The target was an acetyltransferase with this sequence: MTPQECWNEYKAINPEIGDEIDAWAFGVAPDLLAELVVQGVKTATASAYDEYVHYEEELPKVGDLDVVLDGQGQAVAIIETTKVTVLPFRDVSADHAYKEGEGDRSLAYWCQVHEELFTKWLAEIGLSFSPASKVVLEEFQVVYKSVKD

The starting minibinder had this sequence: GPKSAIVIVVVINNGEEVRVTIDVQIDDEGNPDLVVVVWPPRESVRLRATRDEIDVDIRIDARRLEISIDLESNPFTVRWRFGDESDTLHVTPN

Here is the predicted structure of the unmutated complex.
Amino acid sequence: MTPQECWNEYKAINPEIGDEIDAWAFGVAPDLLAELVVQGVKTATASAYDEYVHYEEELPKVGDLDVVLDGQGQAVAIIETTKVTVLPFRDVSADHAYKEGEGDRSLAYWCQVHEELFTKWLAEIGLSFSPASKVVLEEFQVVYKSVKD
Amino acid sequence: GPKSAIVIVVVINNGEEVRVTIDVQIDDEGNPDLVVVVWPPRESVRLRATRDEIDVDIRIDARRLEISIDLESNPFTVRWRFGDESDTLHVTPN
């Protein structure tokens, strides 16, 4: 299912949504993470605040709708942002790590993976990452599934 | 009426060629539908589409290739940026 086909199906049951489509795949293991979203296991994600600043992008907002793609660019779900939190990396909670649904869902696993990832990503734009660096946490819910049982 | 176009952007990342192919299909109502293929494969692809514009954002390692396609122009105006490189090209829809 293409992003446009998925959006049209959702618009048929929620005609108040607009024509702008924002679709993306997760930056790591997109097939696995997309499946976790569809299953309701993954209900949160994180990004580096300094990337928003560097690329001059607006932060996500509560109520934003996004089409989640798999690794083949096919739409699997539409999610709605329900919470946005910006805080230092060292202050990320075990509850958030659990909601991300990755690995053993522990804070320790989450921190190890994300410190390595954000360090690498920020270094490519000339920035460093530390426990004091801000992260953008998003919580979301699935409002439409494009994959049928 | 319905239109189609194929947009190809090629960039060099650390001596390696990365090719992005965007297959654009526009229905009778002017709604765009697209398939993006990146070779060598990349996991992070973001699409934003309206009736007036398509934006594609691809993470290549830690850098971003940003592509915009102006659907209001004829031919379509395609702009891209990757680090300090950028270009503009024009694609005539069928």

All structures and outcomes described here were predicted by computation, and none was measured in an experiment.

The first step combined the binder swaps p.Asn31Gln and p.Ser44Gly. Asn31, on strand 3, had grazed target Gln4, and Ser44, on strand 4, had rested against target Gly27. The pair was predicted to be neutral, so the starting sequence remained the working design. Gln31 brushed target Gln4 and Asp19, while Gly44 lay loosely beside target Ala25, Phe26 and Gly27. Such light contacts probably contributed little.

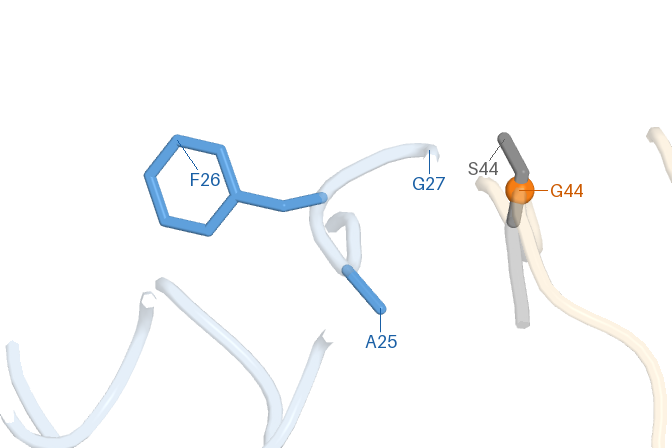
The p.Ser44Gly site, with the old side chain in gray, the new residue in orange, and target Ala25, Phe26 and Gly27 in blue. Here and below, any dashes link polar atoms that lie close in one sampled model; the description keeps to bonds found in a majority of the models.

Step 2 altered strand 4 with p.Arg46Ile, p.Leu47Val and p.Thr50His. Arg46 had formed a salt bridge with target Asp22 and leaned on Trp24. Leu47 had paired its backbone with target Ala23 and packed against Ala23 and Leu69, while Thr50 had touched target Glu20. Predicted affinity fell sharply, and the swaps were discarded. No reliable bound arrangement emerged. Lost charge pairing and reduced nonpolar contact could both have contributed.

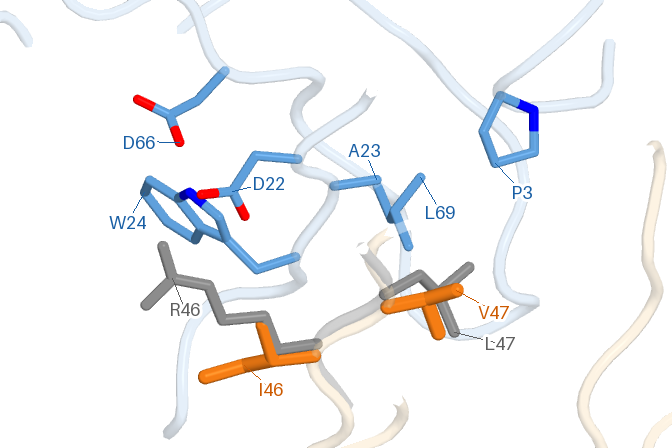
Swaps p.Leu47Val and p.Arg46Ile, overlaid on the earlier pose near target Asp22, Ala23, Trp24 and Leu69.

Next came p.Glu43Phe and p.Arg64Thr. Binder Glu43 had hydrogen-bonded to the backbone of target Ala29 and touched Pro30; Arg64, on strand 6, had lain against target Tyr55 and paired with Glu57. The result was a large predicted loss, and neither swap was kept. The variant could not be placed with confidence, perhaps because phenylalanine lacks glutamate's hydrogen-bonding oxygens and threonine lacks arginine's reach and charge.

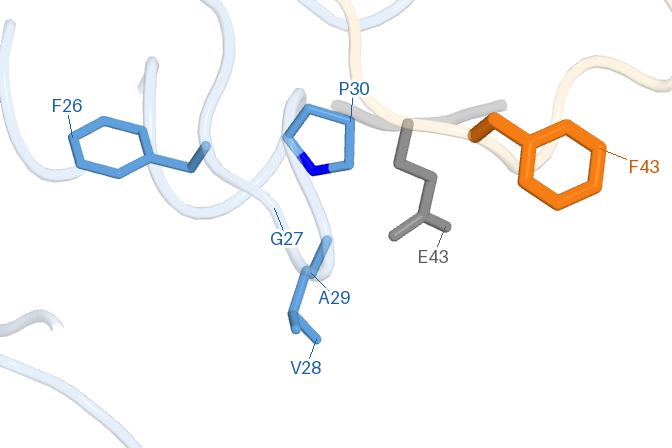
Swap p.Glu43Phe, overlaid on the earlier pose beside target Phe26 through Pro30.

Step 4 tested p.Asn13Asp and p.Asp61Glu. Binder Asn13 had made no lasting target contact, and the loop residue Asp61 had only skimmed target Trp121. Predicted affinity stayed about level, and the working design stood. Asp13 remained uninvolved, Glu61 formed a salt bridge with target Lys120, and binder Asp33 gained a hydrogen bond to the target's Gln4 backbone. These polar contacts may barely have repaid the cost of displacing water.

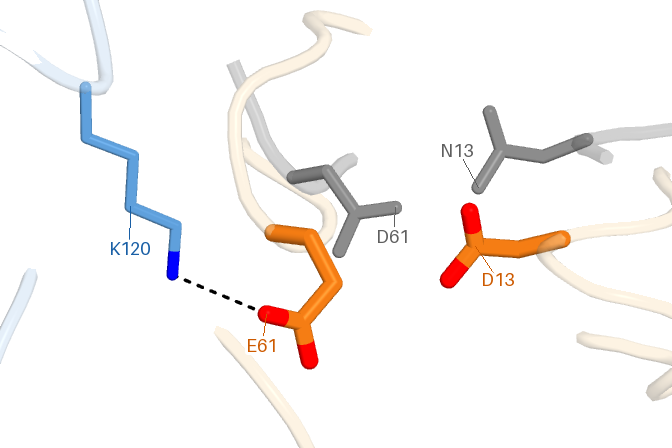
Swaps p.Asp61Glu and p.Asn13Asp, shown with target Lys120.

In step 5, p.Arg46Val replaced the arginine that engaged target Asp22 and Trp24, and p.Arg63Val replaced one that just reached target Glu124. Together they were predicted to impair binding severely and were dropped. No dependable complex was modelled. Losing Arg46, the better connected residue, seemed the likelier cause, although it was not changed alone.

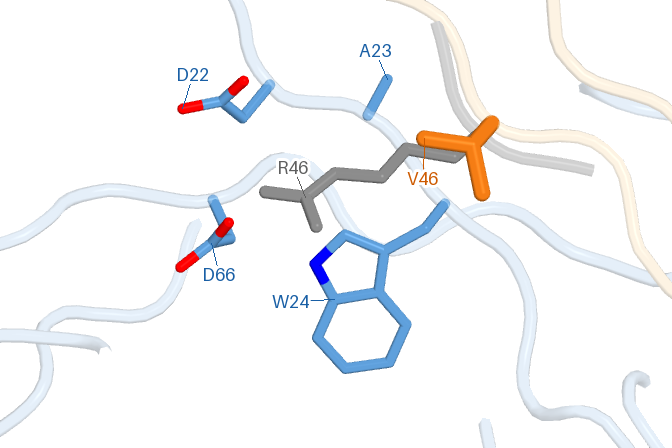
Swap p.Arg46Val near target Asp22, Ala23, Trp24 and Asp66.

Step 6 paired p.Asp33Val with p.Arg51Asn. Binder Asp33 had hydrogen-bonded to target Thr2 and packed against Thr2 and Gln4, close to the similarly charged Glu5. Arg51, in a loop, had brushed target Asp19. The combination was predicted to be strongly deleterious and was rejected. Its position on the target was uncertain. Any relief of charge repulsion was presumably outweighed by lost polar interactions.

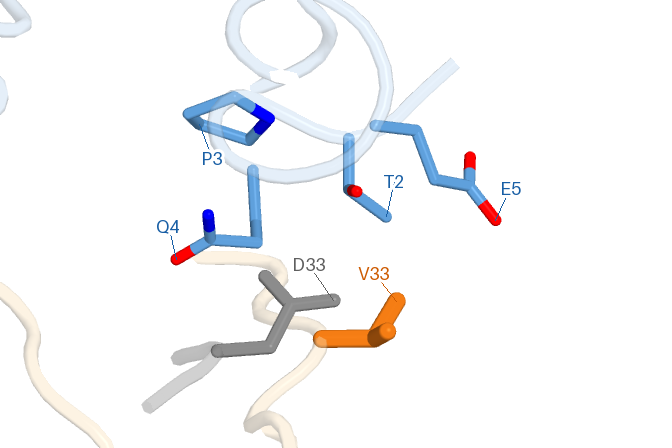
Swap p.Asp33Val beside target Thr2 through Glu5.

Step 7 combined p.Ser44Gly with p.Ala49Ile. Ser44 had contacted target Gly27, and Ala49 had shared a backbone hydrogen bond with target Ile21. Predicted affinity rose, and both swaps entered the working design. Gly44 now paired its backbone with target Phe26, Ile49 kept the bond to Ile21, and binder Asp33 bonded to the target's Gln4 backbone. Flexible glycine and strand-favoring isoleucine may have helped extend the strand pairing. The glycine swap had brought no gain in step 1, suggesting that its partner mattered.

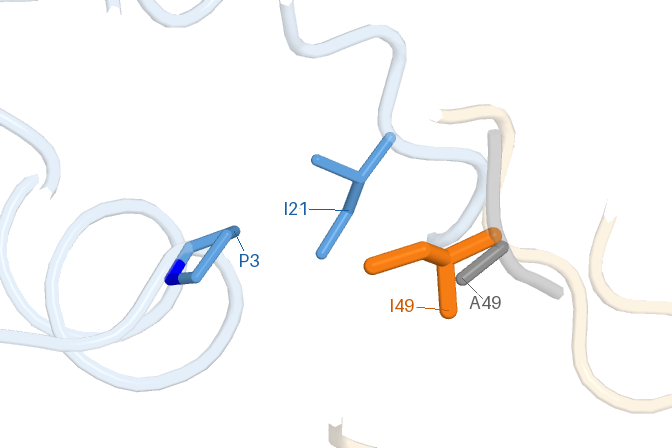
Swap p.Ala49Ile with target Pro3 and Ile21.

Step 8 introduced p.Asp61Pro alone, where aspartate had lightly touched target Trp121. The swap was predicted to be neutral and was not adopted. Pro61 grazed target Glu124, while binder Ala62 lost its packing against that residue. As with glutamate earlier, this loop position appeared tolerant.

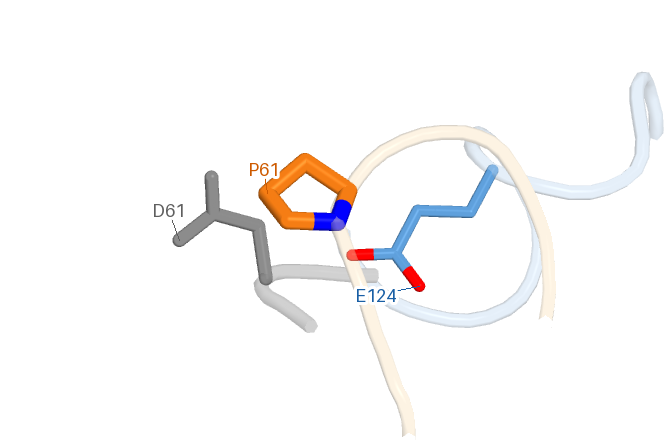
Swap p.Asp61Pro near target Glu124.

In step 9, p.Asp33Tyr replaced the aspartate that touched and hydrogen-bonded to target Thr2 and Gln4. This swap was predicted to strengthen binding greatly and was carried forward. Tyr33 lay against target Gln4 and Glu5 and hydrogen-bonded to Asn8, while binder Asn31 settled against Gln4. In this background, a long, uncharged side chain with a polar tip probably helped by reaching farther along the target helix.

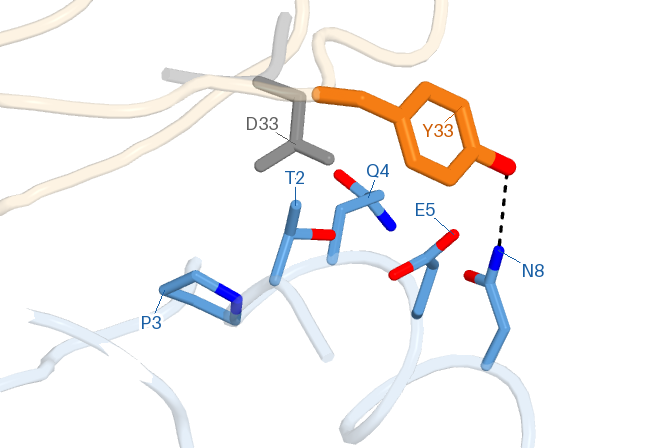
Swap p.Asp33Tyr with target Thr2, Gln4, Glu5 and Asn8.

Step 10 made the swaps p.Arg48Tyr and p.Ile49Lys. Arg48 had rested on target Glu20, while Ile49 had touched target Pro3 and paired with the Ile21 backbone. A steep predicted loss left the working design unchanged. The model gave no trustworthy placement. Possible causes were the removal of a positive charge beside acidic target residues and the addition of one beside nonpolar residues.

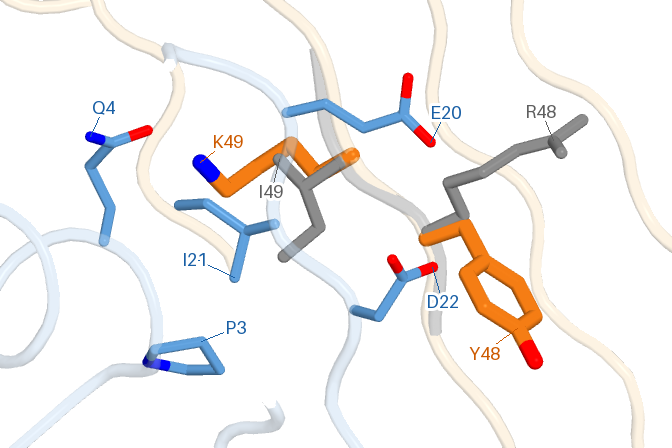
Swaps p.Ile49Lys and p.Arg48Tyr, overlaid on the earlier pose near target Pro3, Glu20, Ile21 and Asp22.

Step 11 brought p.Pro32Ser and p.Tyr33Ser to strand 3. Pro32 had scarcely met target Gln4, whereas Tyr33 had engaged target Gln4, Glu5 and Asn8. Predicted affinity fell a long way, and the pair was set aside. Ser32 still skimmed Gln4, but Ser33 packed only against target Thr2. Serine was probably too short to replace tyrosine, and losing proline may also have loosened the backbone.

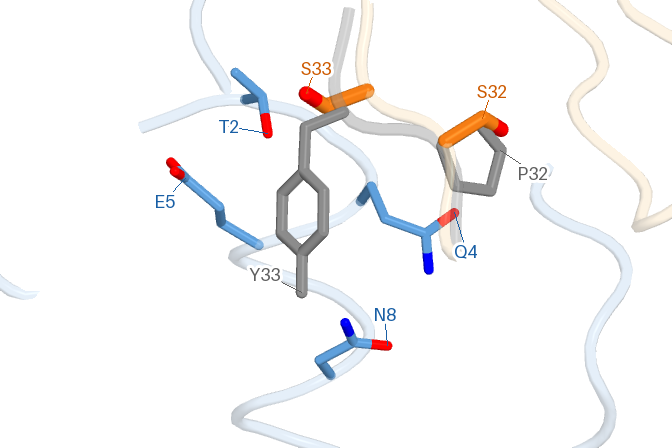
Swaps p.Tyr33Ser and p.Pro32Ser with target Thr2, Gln4, Glu5 and Asn8.

The swaps in step 12 were p.Arg46Pro and p.Arg48Tyr. In the working design, Arg46 lay on target Trp24 and paired with Glu57, and Arg48 touched target Glu20. The changes were predicted to weaken binding drastically and were not retained. No convincing complex resulted. Both positive charges were gone, and proline, which lacks a backbone amide hydrogen, may have distorted the pairing strand.

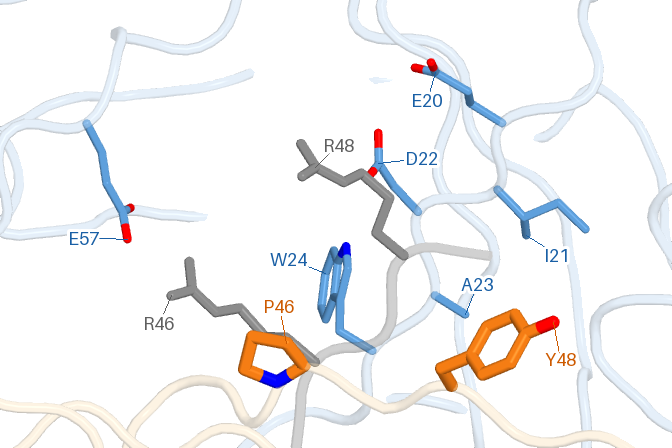
Swaps p.Arg46Pro and p.Arg48Tyr near target Glu20, Asp22, Trp24 and Glu57.

Step 13 joined p.Arg48Met to p.Arg59Ile. Arg48 had contacted target Glu20, and Arg59, on strand 5, had formed a salt bridge with target Glu51. The predicted loss was large, so both arginines stayed. Met48 packed against target Glu20 and Asp22, but Ile59 merely brushed target Trp121. Binder Arg46 gained a bridge to Asp22, while binder Arg51 lost one to Asp19 and Leu47 lost its packing on target Ala23. Binder Asp57 also sat near the like charge of target Glu57. Nonpolar contact apparently substituted poorly for positive charge on this acidic surface.

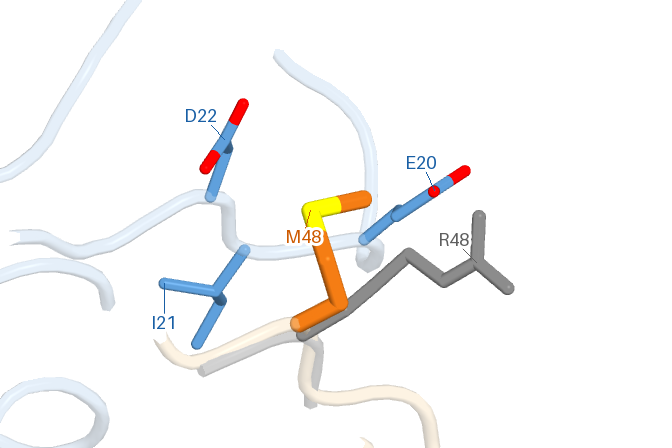
Swap p.Arg48Met beside target Glu20, Ile21 and Asp22.

Step 14 comprised p.Glu43Leu, p.Gly44Trp and p.Ala62Met. In the working design, Glu43 lay against target Gly27, Val28 and Pro30, Gly44 only grazed target Ala25 through Gly27, and Ala62 touched target Glu124. The set was predicted to be highly deleterious and was abandoned. Trp44 met target Gly27 and Met62 met target Lys120 and Glu124, but Leu43 had no stable partner, and contacts with target Pro3, Gln4 and Asp19 were lost elsewhere. The added bulk may have shifted the binder.

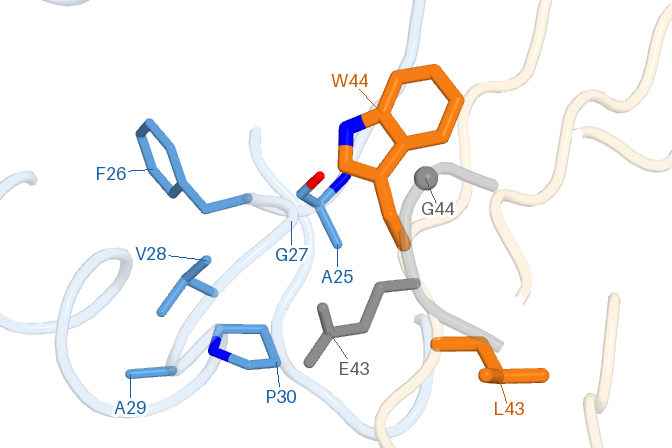
Swaps p.Glu43Leu and p.Gly44Trp along target Ala25 through Pro30.

Step 15 tested p.Asn31Gln with p.Arg42Pro. Asn31 had packed against target Gln4, and the loop residue Arg42 had made no consistent contact. A large predicted gain brought both into the working design. Gln31 hydrogen-bonded to target Gln4 and Asn8, and Pro42 lightly touched target Gly27. Binder Glu43 left Gly27 for a salt bridge with target Lys120 and a hydrogen bond to Trp121, although binder Arg51 lost its bridge to Asp19. Glutamine's reach and a stiffer loop may both have helped. Gln31 had been part of a neutral pair in step 1, so any benefit probably depended on its surroundings.

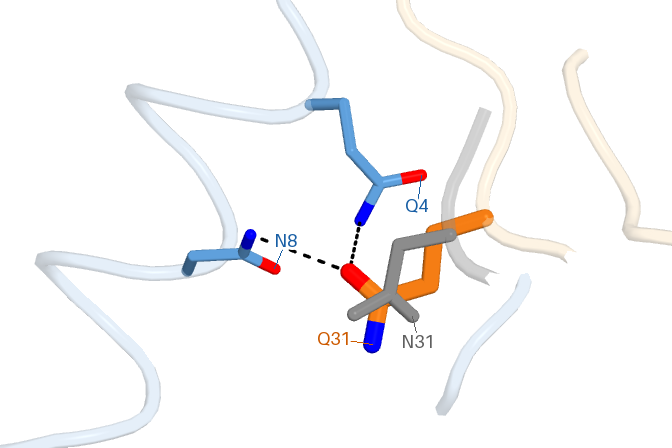
Swap p.Asn31Gln with target Gln4 and Asn8.

Step 16 combined p.Tyr33Asp, p.Leu34Ala and p.Trp39Asp on strand 3. Tyr33 had contacted target Gln4, Glu5 and Asn8, Leu34 had skimmed target Thr2 and Pro3, and Trp39 had lacked a regular target partner. The set was predicted to improve binding and was kept. Asp33 regained its hydrogen bonds to target Thr2 and the Gln4 backbone, Ala34 grazed Pro3, and Asp39 stayed uninvolved. Binder Val35 now packed against target Thr2 and Gly73, and Leu47 exchanged target Leu69 for Pro3, which Ile49 released. The smaller Ala34 may have allowed a closer fit, while Gln31, already bonded to Asn8, may have made tyrosine dispensable. No single swap could be credited.

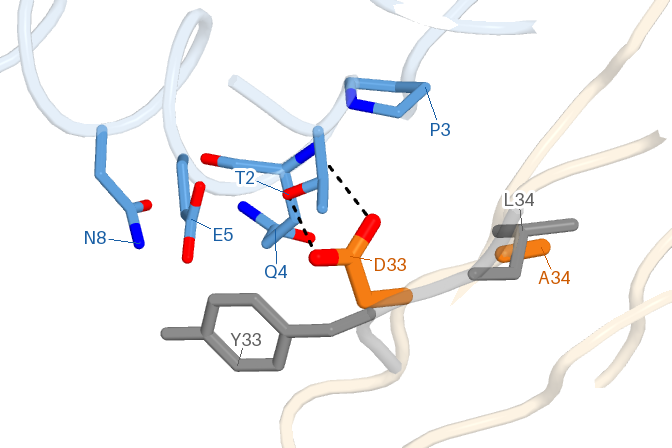
Swaps p.Tyr33Asp and p.Leu34Ala near target Thr2 through Glu5 and Asn8.

This variant was the best overall, with predicted affinity far above that of the start. It carried p.Asn31Gln, p.Leu34Ala, p.Trp39Asp, p.Arg42Pro, p.Ser44Gly and p.Ala49Ile, giving this sequence: GPKSAIVIVVVINNGEEVRVTIDVQIDDEGQPDAVVVVDPPPEGVRLRITRDEIDVDIRIDARRLEISIDLESNPFTVRWRFGDESDTLHVTPN

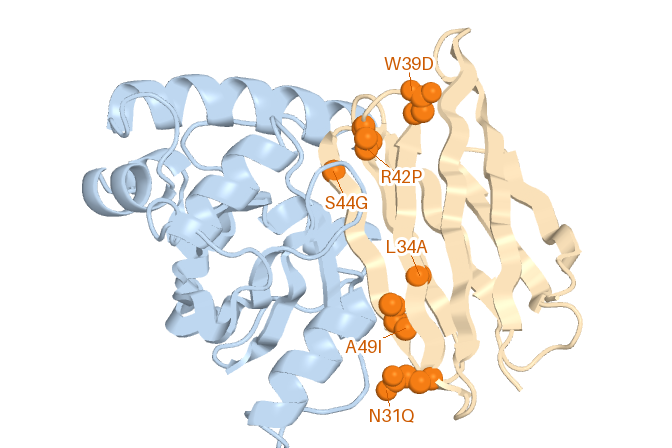
The final complex, with the target in pale blue, the binder in pale orange, and side chains that differ from the start as orange spheres.

The predictions favored a binder strand paired with the target's own, with the backbones of Val45, Leu47 and Ile49 bonded to target Ala25, Ala23 and Ile21. Nonpolar side chains at binder positions 47 and 49 suited the patch formed by target Pro3, Ile21 and Ala23. Around this core, long, positive side chains matched the target's acids: Arg46 with Glu57, Arg48 with Glu20 and Asp22, Arg59 with Glu51, Arg63 with Glu124, and Arg64 with Glu57.

At the edges, the predictions favored hydrogen bonding, from Gln31 to target Asn8, from aspartate or tyrosine at position 33 to the target's amino-terminal region, depending on context, and from Glu43 to target Trp121, alongside a bridge to Lys120. Binder position 61 was permissive. The disfavored variants removed interface arginines, put valine or serine at 33, made 43 hydrophobic, added bulk at 44 and 62, or placed proline at 46 or lysine at 49. Because those swaps all came in combinations, the warnings applied most firmly to the combinations tested.